# Fitting a minibinder to a DUF1398 protein

A lone tryptophan, the only one in the target chain, sits on a strand of the binding site, among aromatic and aliphatic side chains from neighbouring strands and helices. The target is a DUF1398 domain-containing protein from Pseudooceanicola, and the binder is a helical miniprotein of 66 residues. Nothing here is measured: every structure and outcome is a prediction.

Target sequence: MADIEKAHAVVDPDGVNDYLSALRQLGVAYYVSHICDGHSDFYDAAGNKLSTAPIHDRLTVAEQVDPKAAKLALGQHGRGETDYLTFARQLADAGIETWLMDPRARTCTFCCRAGEKLFSAPL

Starting binder: NEEDEEVEKMMKEFRKKMKTIMKILEKNGASEDETLQIAIILTALLNMMMALSQLKKLLKKQKKQQ

Predicted structure:
Amino acid sequence: MADIEKAHAVVDPDGVNDYLSALRQLGVAYYVSHICDGHSDFYDAAGNKLSTAPIHDRLTVAEQVDPKAAKLALGQHGRGETDYLTFARQLADAGIETWLMDPRARTCTFCCRAGEKLFSAPL
Amino acid sequence: NEEDEEVEKMMKEFRKKMKTIMKILEKNGASEDETLQIAIILTALLNMMMALSQLKKLLKKQKKQQ
Repeated sequence: MADIEKAHAVVDPDGVNDYLSALRQLGVAYYVSHICDGHSDFYDAAGNKLSTAPIHDRLTVAEQVDPKAAKLALGQHGRGETDYLTFARQLADAGIETWLMDPRARTCTFCCRAGEKLFSAPL
Repeated sequence: NEEDEEVEKMMKEFRKKMKTIMKILEKNGASEDETLQIAIILTALLNMMMALSQLKKLLKKQKKQQ
């Protein structure tokens, strides 16, 4: 796996840190974004939840998981080749139900409909 | 409103930066693993921009209801 410190130097390491710090300052222990409609659930350390409204019409998330297809979609989106809805459809077709943002662990984790963790990536 | 417009402007500028970063990686011969790692970080940053905006709106609404 590539050195995360080198990746941050390319991206702008202060940018990642600023957003993670802002989430923590607002009391967010972690949040979960839902691919099916784009809403997010924010959790504090006590387990209290705040949920956003859906941002798009519901997508069907496939039961069959394809982690390689999900990674391809992320790469295409990062290259600016897809808009958000196209990206969301690609993730849904690959069986990705949620992605979890964890400011303390500095990770994001992609899960299938059954709740199984498919892969995590460092932030 | 003005806050939504500011966040949308920030996200548009970030998408341009994402494209530039990825072009530089490709030109410099970054591996598929390195490219994916950067793409995930950039995508996560974009998601966090949107998430923070939505959370701040929810917290503001919650305070008014108290």

The binder's second helix runs along the site, past the target's W99, while its first helix meets the region around target G78. Mutated positions always belong to the binder, and the residues they touch belong to the target. Each mutant is compared with the baseline, the best design so far, and its mutations carry forward only if it becomes the new baseline.

## E to L at position 34, Q to L at position 37

Problem: On the second helix, E34 grazes target A2, and Q37 grazes M1, A2, I4 and P122. Would skipping this double mutant mean missing a better binder?

Solution: Yes, it is predicted to bind better and becomes the baseline. L34 lies against D3, K6 and A7, and L37 against D3, I4, A7 and P122. The leucines probably cover nonpolar surface that the polar residues left open, though neither can be credited alone. The gain comes despite binder D33 now sitting near the like-charged target D3.

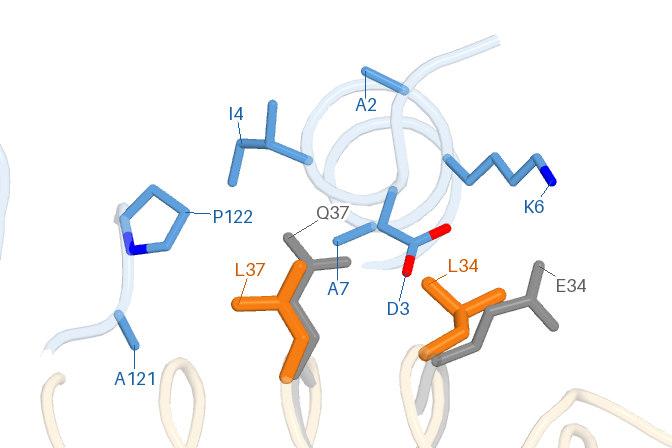
E to L at position 34 and Q to L at position 37 near target D3, I4, A7 and P122, with old side chains gray, new ones orange and target residues blue. Here and below, any dashes link polar atoms that lie close in one sampled model; the text counts only contacts that most of the models share.

## Q to R at position 62

Problem: Near the end of the second helix, Q62 brushes target L50. Does arginine weaken binding?

Solution: No, predicted binding looks unaffected. R62 rests on L50, but this peripheral contact seems to add little.

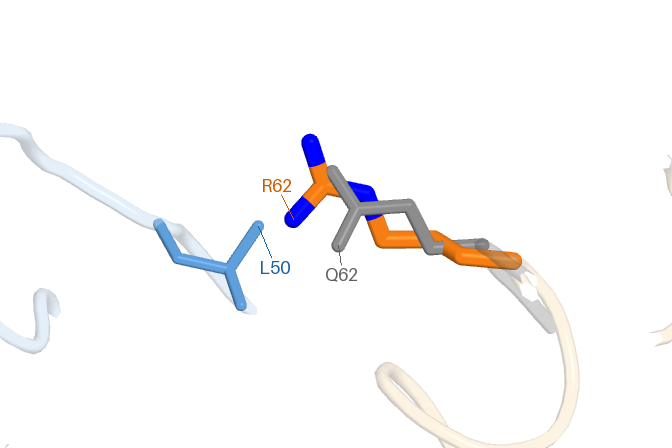
Q to R at position 62, beside target L50.

## L to F at position 36, L to I at position 58

Problem: On the second helix, L36 leans on target K71 and L58 on target L50. Is this pair of mutations favourable?

Solution: No, the prediction is unfavourable. F36 reaches L74 as well as K71, and I58 moves to T52. Binder T43 gains a hydrogen bond to the G78 backbone, but binder I40 loses L74 and binder N47 loses its hydrogen bond to S33. The ring may displace a useful neighbour, though either mutation could be responsible.

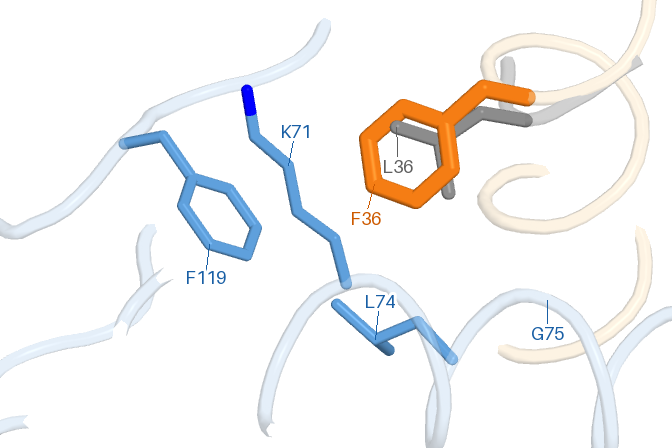
L to F at position 36, with target K71, L74 and F119.

## I to M at position 40

Problem: I40, on the second helix, nestles against target L74, F110 and A121. Could we drop the methionine mutant without missing a better binder?

Solution: Yes, drop it; predicted binding declines. M40 trades F110 for F119, and binder A44 shifts from M101 to C108. The flexible chain probably fits this hollow less snugly than branched isoleucine.

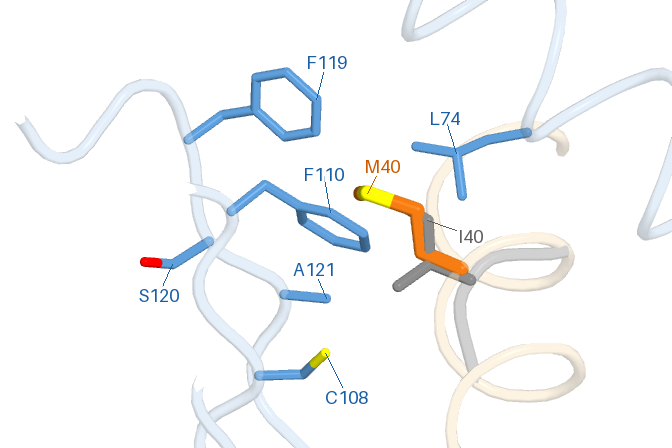
I to M at position 40, among target L74, F110, F119 and A121.

## A to S at position 51

Problem: A51, on the second helix, faces target Y31 and F42. Does serine weaken binding?

Solution: No, modelled binding is about the same. S51 keeps both aromatic neighbours, and its hydroxyl appears to be tolerated without finding a partner.

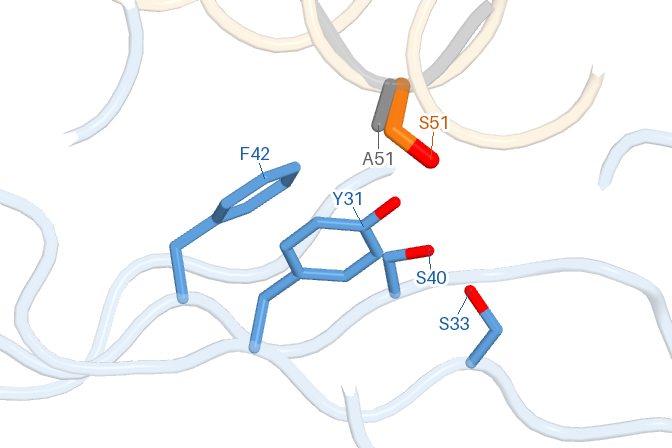
A to S at position 51, with target Y31, S40 and F42.

## I to V at position 40, L to S at position 59

Problem: I40 contacts target L74, F110 and A121, while L59, late in the same helix, skims L26 and L50. Are the smaller residues favourable?

Solution: No, they are predicted to be unfavourable. V40 no longer reaches F110, and S59 has no lasting target contact. Both remove nonpolar surface, so either could explain the decline.

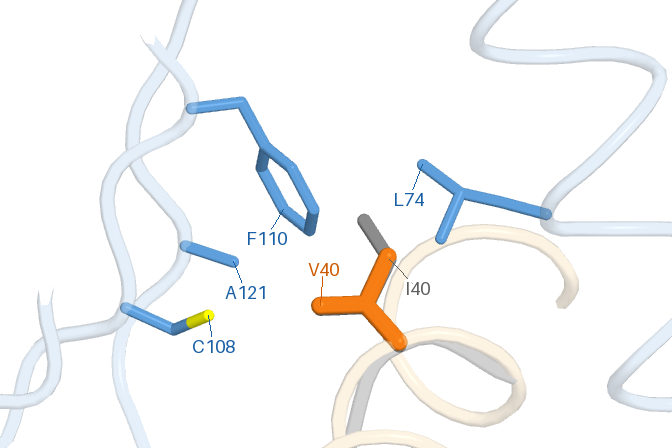
I to V at position 40, with target L74, F110 and A121.

## M to R at position 18

Problem: M18, on the first helix, rests on target G78. Would passing over arginine mean missing a better binder?

Solution: No, it is expected to bind about the same. R18 lies on H77 and G78 and hydrogen-bonds to the H77 backbone, while binder T43 loses touch with H77. Gain and loss may cancel.

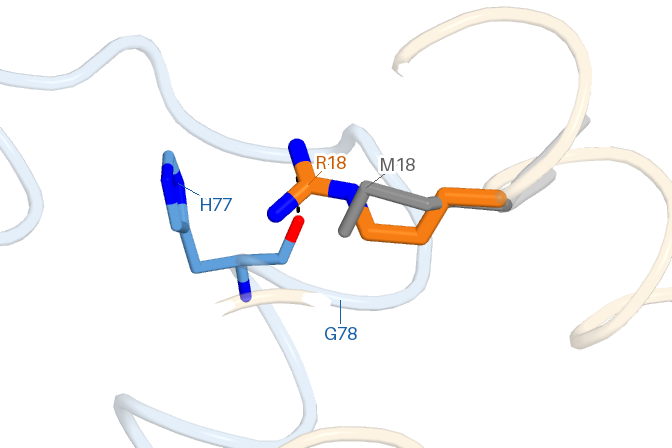
M to R at position 18, beside target H77 and G78.

## L to F at position 25, K to R at position 56

Problem: L25, on the first helix, grazes target V10, and K56, on the second, lies against L26. Do these mutations weaken binding?

Solution: Yes, in the prediction they do. F25 settles on V10, while R56 only skims A22 and L26. Binder I38 loses V10 and binder L34 loses A7. The ring may crowd existing contacts, or the arginine may simply fit more loosely.

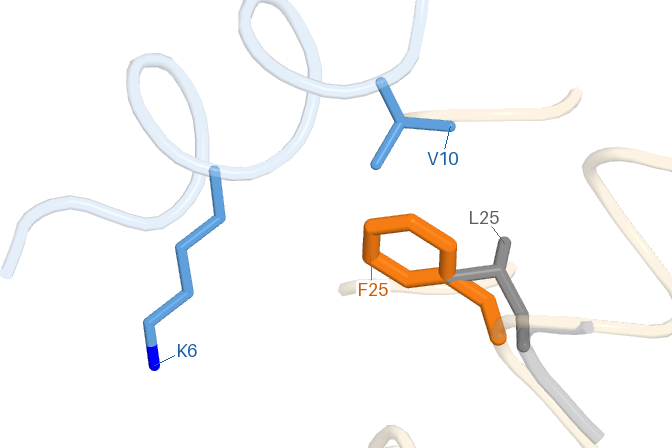
L to F at position 25, near target K6 and V10.

## L to K at position 37

Problem: L37 sits among target D3, I4, A7 and P122. Is lysine a favourable change?

Solution: No, it is computed to be unfavourable. K37 forms a salt bridge with D3 but gives up the leucine's packing. An exposed charge pair apparently cannot repay that loss.

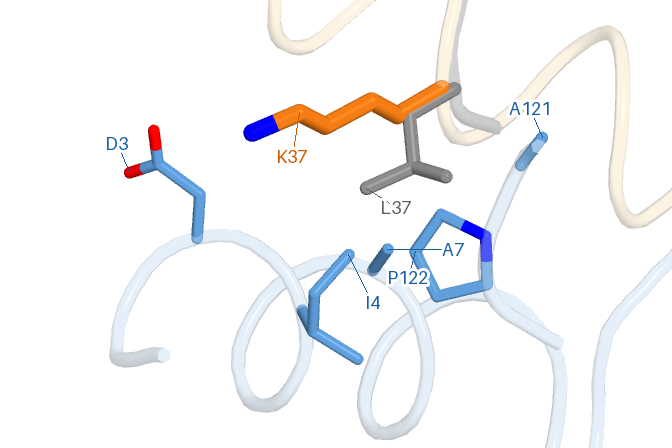
L to K at position 37, with target D3, I4, A7 and P122.

## M to H at position 22, L to W at position 37

Problem: M22, on the first helix, covers target G78 and R79, and L37 touches D3, I4, A7 and P122. Would dropping this mutant cost us a better binder?

Solution: No, drop it; predicted binding falls sharply. H22 keeps R79 and hydrogen-bonds to the G78 backbone. W37 lies on I4, A121 and P122, leaving D3 and A7. Binder I40 loses A121 and binder A44 loses M101. The bulky indole may unseat the helix, although the histidine could also contribute.

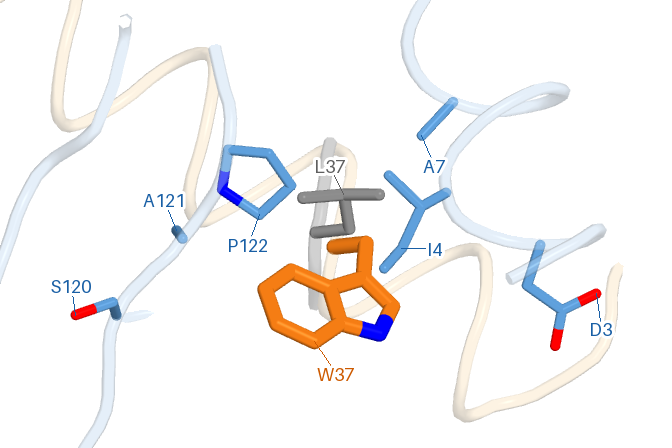
L to W at position 37, with target I4, A7, A121 and P122.

## I to V at position 38

Problem: I38, on the second helix, meets target A7 and V10. Does valine weaken binding?

Solution: No, predicted binding looks unaffected. V38 keeps both contacts, and binder I21 now reaches V10, perhaps making up for the missing carbon.

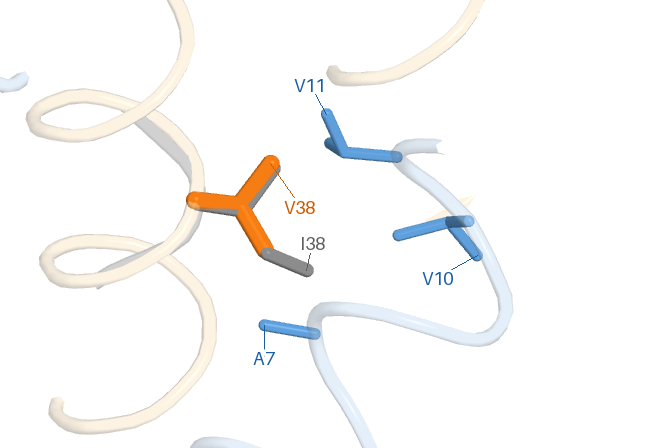
I to V at position 38, beside target A7 and V10.

## A to N at position 51

Problem: A51 sits against the rings of target Y31 and F42. Is asparagine favourable here?

Solution: Yes, it is predicted to be favourable, and this mutant becomes the baseline. N51 keeps both ring contacts and adds a hydrogen bond to target S40. Its amide probably reaches a partner that the shorter serine could not.

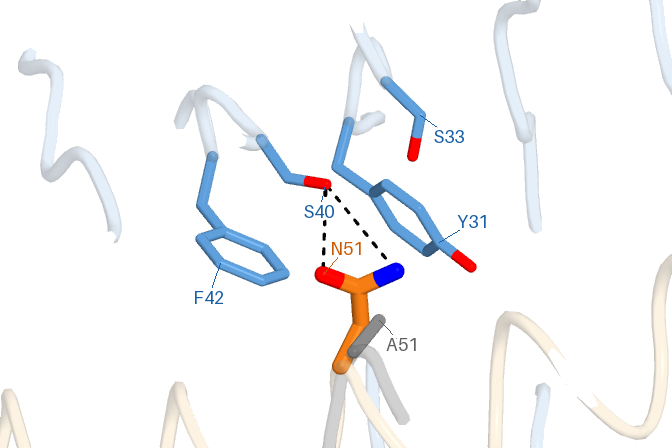
A to N at position 51, with target Y31, S40 and F42.

## I to V at position 38, with N51 in place

Problem: I38 still touches target A7 and V10. Would leaving out valine now mean missing a better binder?

Solution: No, modelled binding is again about the same. V38 holds the same contacts, binder I21 and L25 gain V10, and binder L34 loses D3. Either branched residue seems adequate.

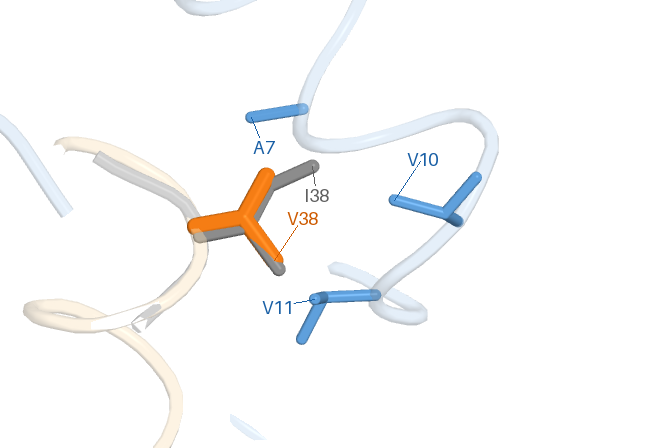
I to V at position 38, near target A7, V10 and V11.

## L to F at position 36, N to S at position 51

Problem: L36 touches target K71, while N51 contacts Y31 and F42 and hydrogen-bonds to S40. Does this pair of mutations weaken binding?

Solution: Yes, predicted binding is much weaker. S51 keeps the rings but loses the bond to S40. F36 spreads over K71, L74 and F119, and binder I40 again loses L74. The two disturbances plausibly add up.

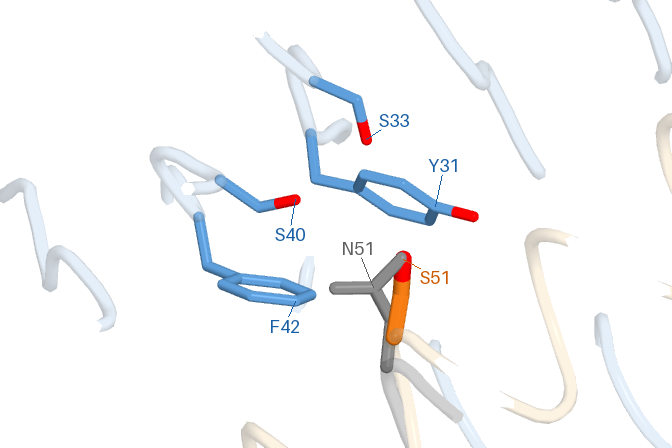
N to S at position 51, with target Y31, S40 and F42.

## R to K at position 15, L to F at position 58

Problem: R15, on the first helix, hydrogen-bonds to target H77, and L58 now rests on T52. Are these mutations favourable?

Solution: No, the prediction is strongly unfavourable. K15 makes no stable target contact, and F58 moves to L50. Binder I41 also loses L123, and binder L59 loses L26. Lysine may lack the reach for the hydrogen bond, but its share of the loss cannot be separated from the ring's.

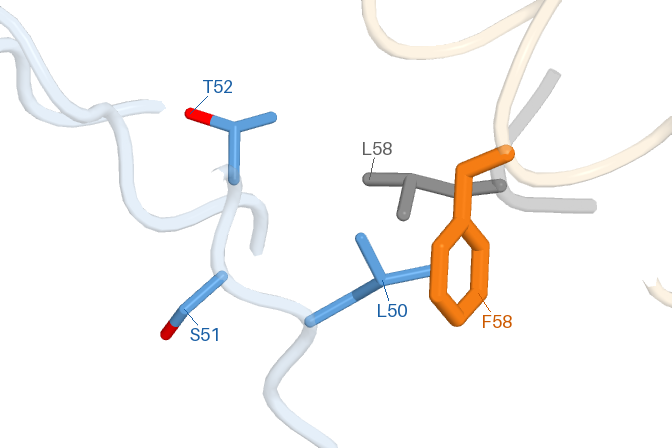
L to F at position 58, near target L50 and T52.

## I to E at position 38, I to F at position 40

Problem: I38 lies on target A7 and V10, and I40 on L74, F110 and A121. Would dropping this mutant mean missing a better binder?

Solution: No, drop it; it fares far worse in the prediction. The binder cannot be placed reliably, so there are no new contacts to interpret. A charge against nonpolar surface and a ring in a snug hollow are both plausible causes.

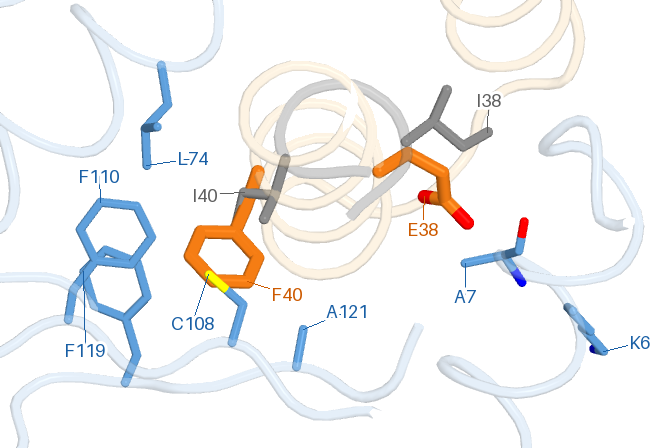
I to E at position 38 and I to F at position 40, with target A7, L74, F110 and A121.

## L to F at position 36

Problem: L36 leans on target K71. Does phenylalanine alone weaken binding?

Solution: Yes, it is predicted to. F36 adds L74, while binder I40 loses both L74 and F110. Every mutant carrying F36 shows I40 losing L74, which suggests that the ring competes with a better-placed neighbour.

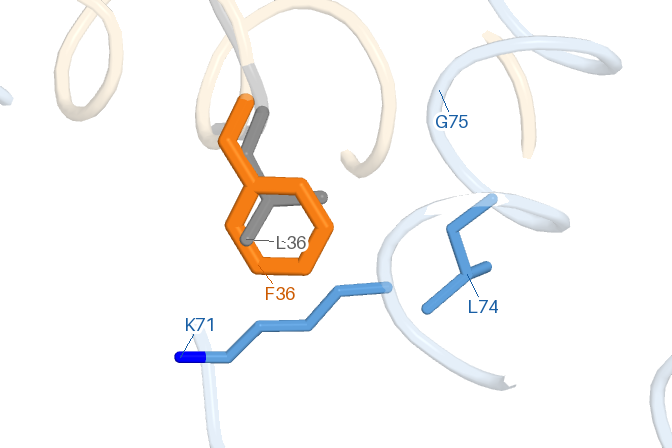
L to F at position 36, beside target K71, L74 and G75.

## I to M at position 40, with N51 in place

Problem: I40 contacts target L74, F110 and A121. Is methionine favourable on this baseline?

Solution: No, the computed effect is again unfavourable. M40 swaps F110 for F119 as before. Valine lost F110 too, so reaching that ring may be part of isoleucine's advantage.

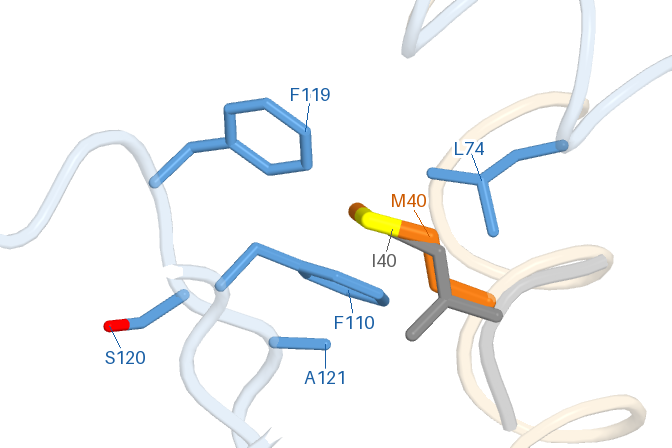
I to M at position 40, with target L74, F110, F119 and A121.

## M to Y at position 22, N to F at position 51

Problem: M22 covers target G78 and R79, while N51 touches Y31 and F42 and bonds to S40. Would discarding this mutant mean missing a better binder?

Solution: No, predicted binding declines steeply. Y22 keeps the methionine's partners. F51 presses on S40 and F42, losing Y31 and the hydrogen bond, and binder I40 loses F110. A large ring with no polar group probably suits this spot poorly, though the tyrosine may share the blame.

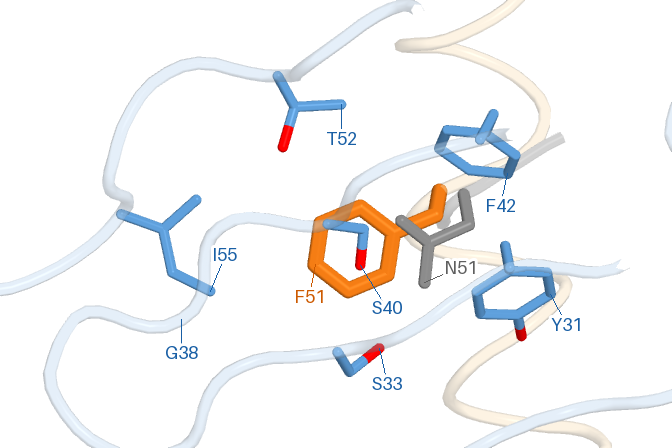
N to F at position 51, among target Y31, S40 and F42.

## What this target wants

The best design carries E to L at position 34, Q to L at position 37 and A to N at position 51. It is predicted to bind far better than the start, with a confidently modelled interface.

Final binder: NEEDEEVEKMMKEFRKKMKTIMKILEKNGASEDLTLLIAIILTALLNMMMNLSQLKKLLKKQKKQQ

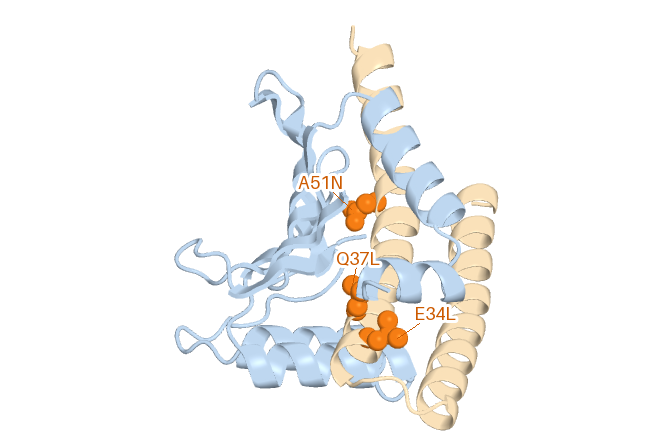
The final complex, with the target pale blue, the binder pale orange and side chains that differ from the start as orange spheres.

The predictions favour a long, mostly nonpolar helical face with a few well-placed polar groups. In its middle, binder T43 and N47 meet target W99, N47 hydrogen-bonds to Y31 and S33, and binder L45, M48 and L52 gather around target Y19. These positions were never mutated, so their importance is inferred from contacts alone.

Among the tested positions, the predictions favour leucines at 34 and 37 against the target's first helix, isoleucine at 40 against L74, F110 and A121, and asparagine at 51 to reach S40. Position 38 accepts isoleucine or valine, and arginine is neutral at 18 and 62. R15 and M22 are worth keeping, although they were only changed alongside other residues.

The predictions argue against phenylalanine at 36, methionine at 40, and trading the packing at 37 for a salt bridge. Every mutant that introduced an aromatic ring fared worse, though most carried a second mutation. Here a new contact is worth having chiefly when it leaves the existing ones in place.